Engineer: The target is an Hsp20/alpha crystallin family protein from Fulvivirga.

Target sequence: MRYDRDIKVVHEILKSVDINNTLNGGRSEPQIAIRKEGESYLLTARVPGVDILDLQVEILNGKVIVHHPMLFDSDSGILTVPQVVAAFPITNGIDYENIEARKVDERLEVRLPWNDLNKGYNRHIDINF

Starting minibinder sequence: MTLKEAEQQVAADEKLVDELDAEMKRRRDLSPRRKRRIAMIVHLARQVLLFIKLLTDPEYIERAFEVARKLIEQIQKEL

The predicted pose of the binder on its target:
């Protein structure tokens, strides 16, 4: 089932982040938070030791993915290896066409606005007959 | 490359990376520094393979596999 597979991939990504921190000396833990702000969610990310200009945000397979490049000097040349620091599923209540990201100081901010369904819509429905 | 073909290739490459990692751990002729370097490359290869699982665009998948293949080749050269 695709839902179960997506959960496994997210768990594998989180485990990989822990391993990366260990290999890098164990002090550069990404700081990820999400909270409600107005009629949206605000995801914030700060990755110590990574240039804020290198942080990238993509929507991949229905998820907001925050990642940055890591350069590896191989015998065949320099390789760019993506390092994922956050993976958030875009739920049905999110207006995915209006997701925006900005960089504020050393922090990445990703705004996930609610769609009309998530903003709370109430009306009376008449029963005819 | 279809998404099903990509999934099969990721599984095959993950198995190969696991086998290379096991060989590295069994080797008694490798210095601790060499083993740490190979372990780092193994980790990077696993990272790329996990990233491929997130992709749906065939061109993006092909580019990511090129990186994975080069990392795997690097492990093989350093063993």
């Amino acid at each position: 089932m695709r839902y179960d597979r997506d959960i496994k991939v997210v768990h594998e990504i989180l485990k990989s982040v822990d391993i990366n921190n260990t290999l890098n000396g164990g002090r550069s833990e990404p700081q990820i938070a999400i909270r409600k702000e107005g009629e949206s969610y605000l995801l914030t990310a700060r990755v110590p030791g990574v240039d804020i200009l290198d942080l990238q945000v993509e929507i991949l397979n229905g998820k907001v993915i925050v990642h940055h490049p890591m350069l590896f000097d191989s015998d065949s040349g320099i390789l760019t290896v993506p390092q994922v620091v956050a993976a958030f599923p875009i739920t049905n209540g999110i207006d995915y066409e209006n997701i925006e990201a900005r960089k504020v100081d050393e922090r990445l901010e990703v705004r996930l606005p609610w769609n009309d369904l998530n903003k709370g819509y109430n009306r009376h429905i008449d029963i005819n007959f | 490359m279809t998404l099903k073909e990509a999934e099969q290739q990721v599984a095959a490459d993950e198995k190969l990376v696991d086998e290379l990692d096991a060989e590295m751990k069994r080797r008694r002729d490798l210095s601790p520094r060499r083993k740490r370097r190979i372990a780092m490359i193994v980790h990077l290869a696993r990272q790329v393979l996990l990233f491929i699982k997130l992709l749906t665009d065939p061109e993006y998948i092909e580019r990511a596999f090129e990186v994975a293949r080069k990392l795997i080749e690097q492990i093989q050269k350093e063993l």

Analyst: Every structure and binding outcome here comes from computation, not measurement.

Engineer: Does the binder bind the target better with L44T?

Analyst: No, predicted binding is far worse. L44, on the binder's second helix, rests against the target's M70, F72 and V81. Threonine is shorter and polar, so it probably suits that oily patch poorly. The variant has no reliable pose from which to read new contacts.

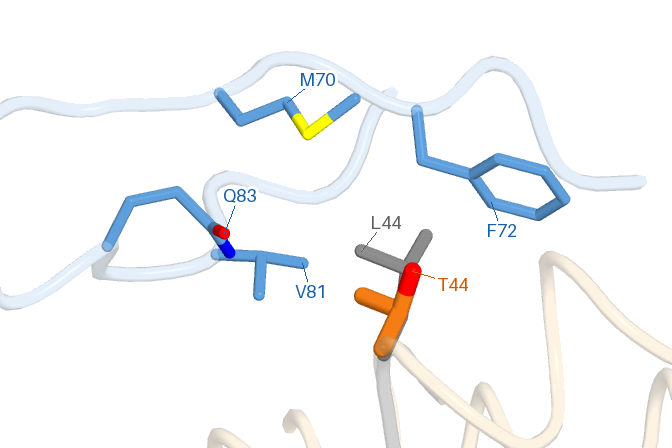
L44T, overlaid on the earlier pose near target M70, F72 and V81, with the old side chain gray, the new one orange and target residues blue. Dashes in these pictures mark polar contacts in a single prediction; the text goes by what most predictions agree on, which may be fewer bonds.

Engineer: How does Q74P affect the favourability of binding?

Analyst: It is predicted to go down. Q74, on the binder's third helix, contacts target F72, S74 and D75 and hydrogen-bonds to D75's backbone. Proline keeps only a contact with D75 and may also strain the helix. New salt bridges from binder R34 and R37 to D75 apparently don't compensate.

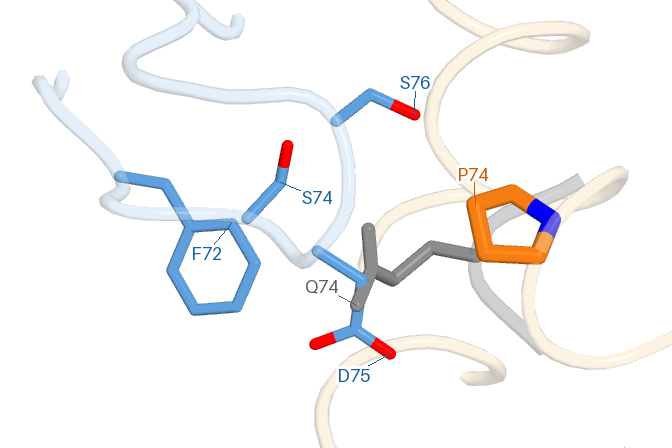
Q74P beside target F72, S74, D75 and S76.

Engineer: True or false: the K77L variant binds less tightly than the incumbent, our best design so far.

Analyst: False; modelled binding is roughly equal. K77, farther along the third helix, only grazes target D75. Leucine sits against it more fully, but a hydrocarbon offers little to a charged aspartate. The starting design remains the incumbent.

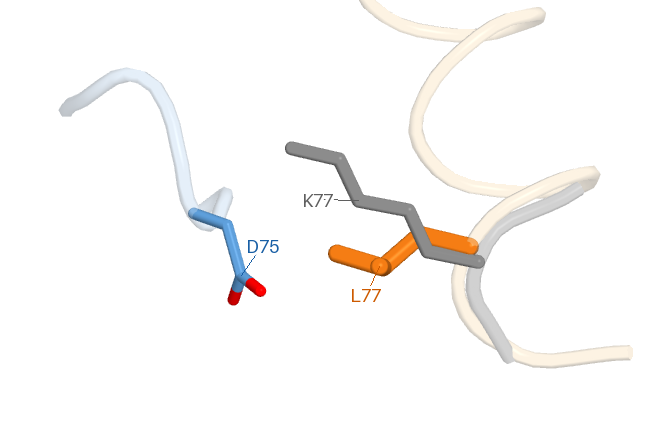
K77L beside target D75.

Engineer: Does L54F leave affinity intact?

Analyst: Predicted affinity actually increases, and this becomes the incumbent. L54, at the end of the second helix, touches target V9, I13 and I65. Phenylalanine gives up I13, keeps the others and reaches L60, K63, V84 and A87. The larger ring seems to fill this mostly hydrophobic site better. Binder Q47 also gains a hydrogen bond to target V84's backbone, and binder F51 meets target H67.

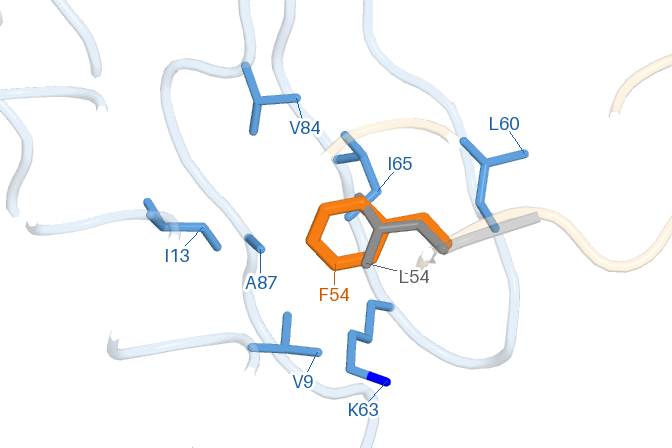
L54F among target V9, I13, L60, K63, I65, V84 and A87.

Engineer: Pick the word for binding with F54K: stronger or weaker?

Analyst: Weaker by far in the prediction, with no dependable pose. Lysine trades the ring for a positive charge among the target's nonpolar side chains and near its K63, which is likely costly. F54 stays.

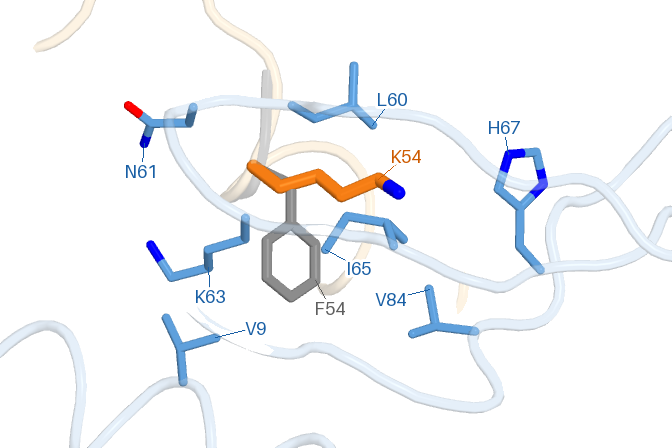
F54K, overlaid on the earlier pose near target V9, L60, K63, I65 and V84.

Engineer: Is binding better with Q47N?

Analyst: No, it is computed to be about the same. Q47, midway along the second helix, contacts target Q83 and hydrogen-bonds to S16 and the backbone of V84. The shorter asparagine loses S16 but keeps Q83 and the backbone bond, which may be enough. Q47 is retained.

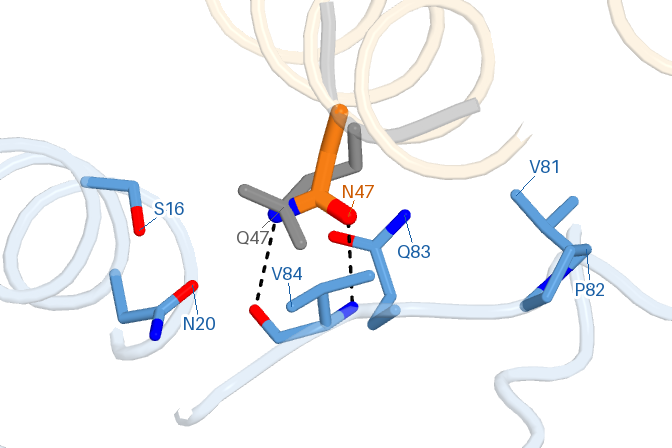
Q47N near target S16, Q83 and V84.

Engineer: What does L44A do to the favourability of binding?

Analyst: It falls sharply in the model. Alanine keeps target V81 but cannot reach M70 or F72, and binder H43 and Q47 picking up M70 does not rescue it. Alanine adds no polar group, so this result and the threonine one together suggest that the site needs nonpolar bulk.

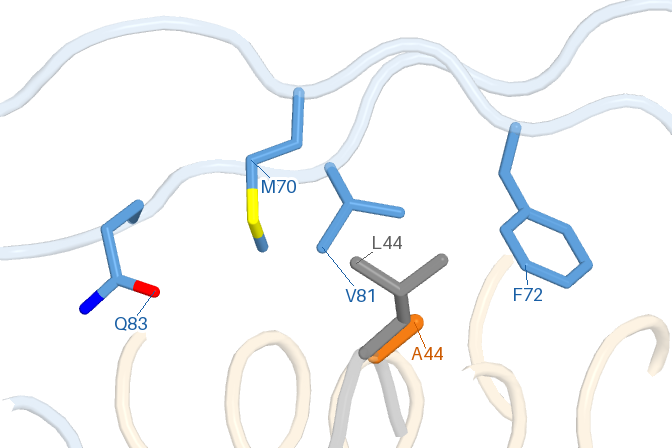
L44A near target M70, F72, V81 and Q83.

Engineer: True or false: Y60R binds less tightly than the incumbent.

Analyst: False; it is predicted to bind more tightly. Y60, early in the binder's third helix, hydrogen-bonds to target E58. Arginine makes that a salt bridge, and the added charge attraction plausibly explains the gain. The incumbent now carries L54F and Y60R.

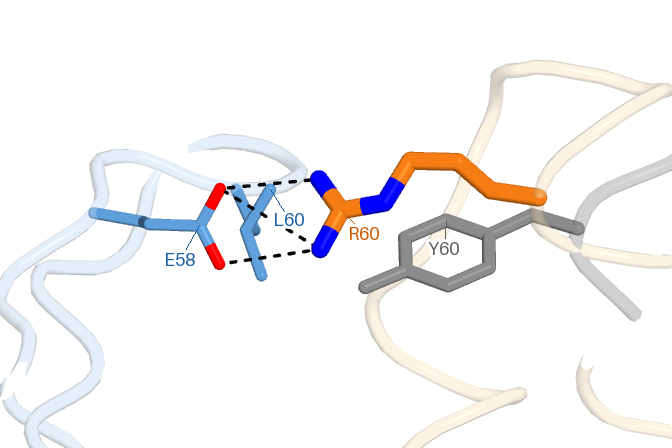
Y60R beside target E58 and L60.

Engineer: Does affinity survive P32E?

Analyst: Yes, expected affinity is intact. Position 32 lies at the start of the binder's second helix, and neither proline nor glutamate makes lasting contact with the target. With no gain, the change is set aside.

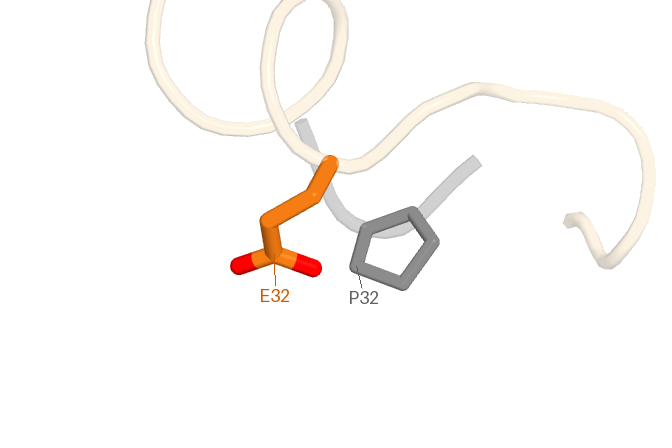
P32E, with no target residue close enough to draw.

Engineer: Stronger or weaker with L71V?

Analyst: Neither; the predictions are about equal. L71, on the third helix, lies against target F72 and L79, whereas valine only brushes L79 and V81. That packing seems dispensable, though a new hydrogen bond from binder H43 to target N20 could mask a loss. L71 stays.

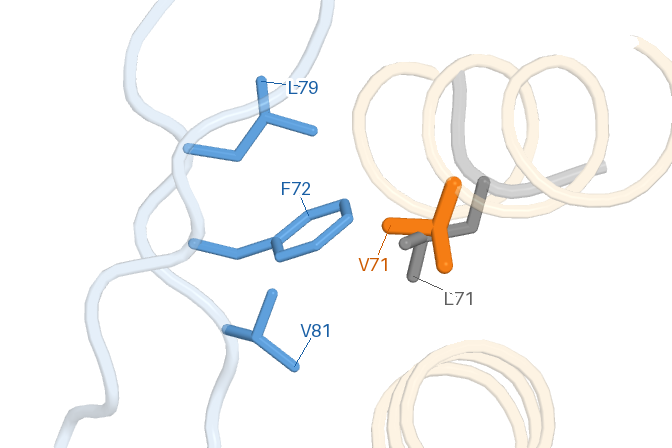
L71V near target F72, L79 and V81.

Engineer: Does F54P make the binder bind better?

Analyst: No, modelled binding is worse. Proline still touches target L60 and I65 but loses K63 and A87, and binder F51 slips off target L60. The small ring probably underfills the site and may disturb the end of the helix.

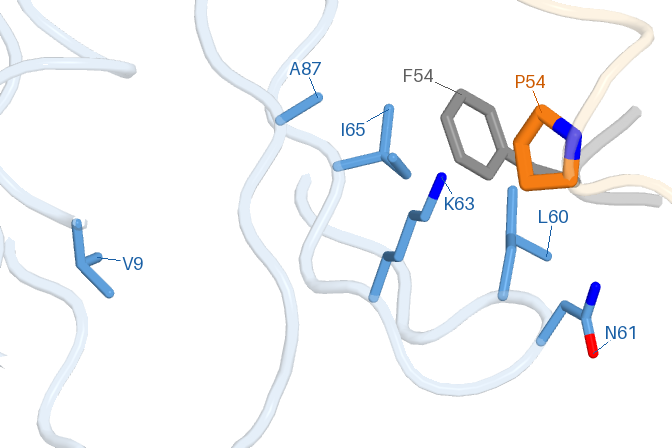
F54P among target L60, K63, I65 and A87.

Engineer: How does the favourability of binding respond to K77N?

Analyst: It is essentially unaffected in the prediction. In this incumbent, K77 forms a salt bridge with target D75, while asparagine makes no persistent contact. Since leucine was also tolerated here, that charge pair appears to contribute little. The incumbent stands.

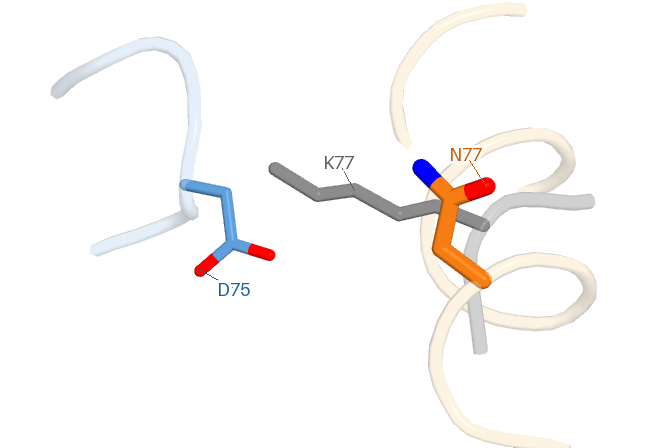
K77N near target D75.

Engineer: True or false: F51T binds less tightly than the incumbent.

Analyst: True, it is predicted to bind much less tightly. F51, a helical turn before F54, spans target L60, H67, P82 and V84. Threonine reaches only P82. A small polar side chain presumably leaves most of that largely hydrophobic surface uncovered.

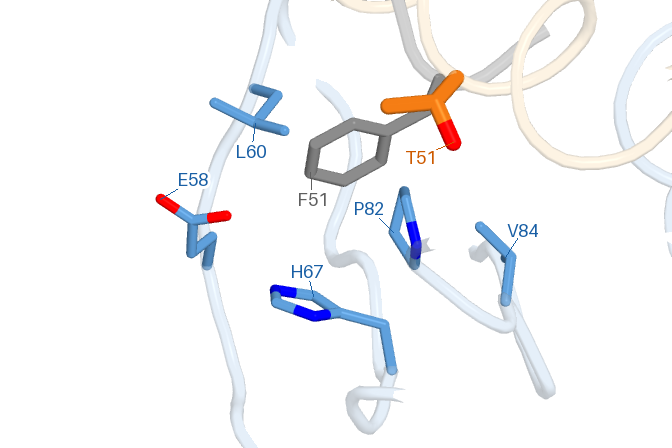
F51T among target L60, H67, P82 and V84.

Engineer: Is affinity preserved with K70L?

Analyst: Yes, computed affinity holds about level. K70, on the binder's third helix, leans on target L79. Leucine does the same and adds S76. The lysine's hydrocarbon stem may already supply the useful packing, and K70 is kept.

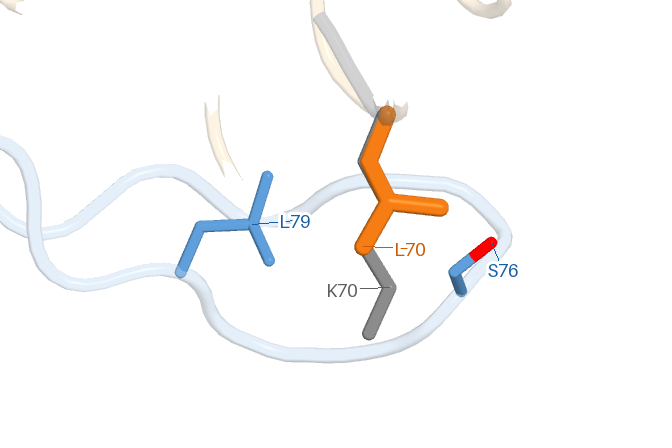
K70L beside target S76 and L79.

Engineer: Now that R60 is in place, is binding stronger or weaker with F54K?

Analyst: Again the prediction is far weaker. Lysine retains target I65 but loses L60, K63 and A87, and binder Q47 loses its hydrogen bond to target V84's backbone. Lysine costs more here than proline does, which suggests that the charge hurts beyond the loss of the aromatic ring.

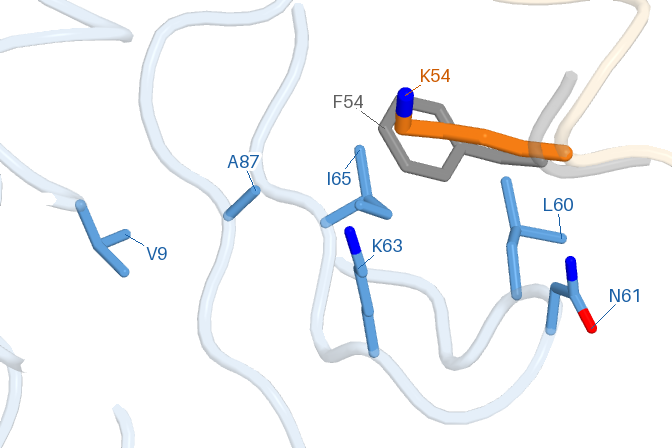
F54K near target L60, K63, I65 and A87.

Engineer: Does H43Y improve binding?

Analyst: No, predicted binding is about the same. H43, on the binder's second helix, rests on target S16 and I19. Tyrosine instead touches I13 and hydrogen-bonds to Q83, apparently an even trade. H43 stays.

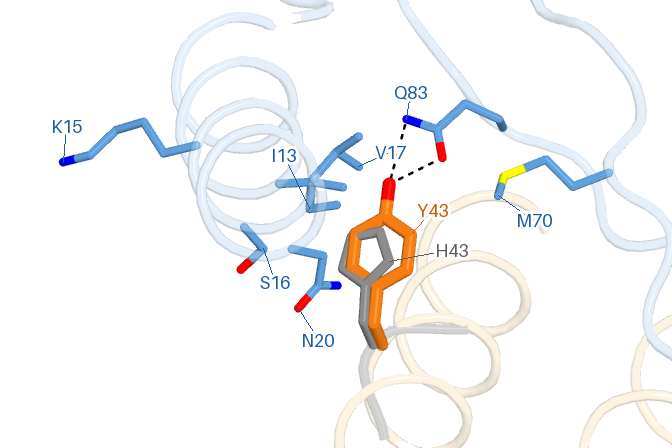
H43Y near target I13, S16 and Q83.

Engineer: Which design comes out best overall?

Analyst: The starting design with L54F and Y60R. It is predicted to bind far better than the start, and its modelled interface is confident.

Final sequence: MTLKEAEQQVAADEKLVDELDAEMKRRRDLSPRRKRRIAMIVHLARQVLLFIKFLTDPERIERAFEVARKLIEQIQKEL

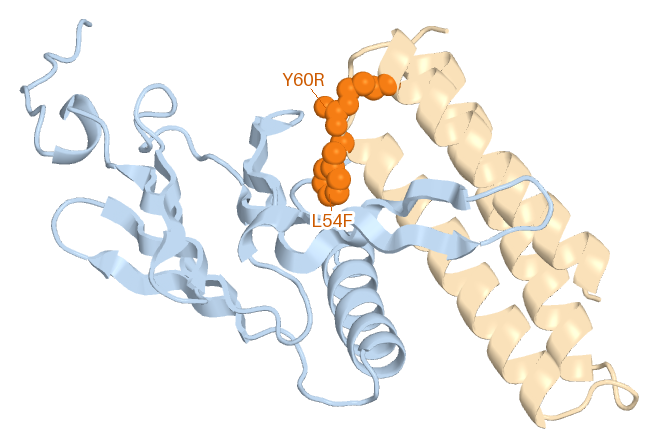
The final complex, with the target pale blue, the binder pale orange and the changed side chains at binder positions 54 and 60 as orange spheres.

Engineer: What does this target want from a binder?

Analyst: The predictions favor large hydrophobic side chains along one face of the binder's second helix. That means leucine at 44 against target F72 and V81, phenylalanine at 51 against target L60, H67, P82 and V84, and phenylalanine at 54 against target L60, K63, I65 and A87. On the third helix, they favor arginine at 60, pairing with target E58, and glutamine over proline at 74, where it reaches target D75's backbone.

Binder positions 32, 43, 47, 70, 71 and 77 tolerate the replacements tried, without a predicted gain. The changes to avoid are small or polar side chains at 44, threonine at 51, lysine at 54, and proline at 54 or 74.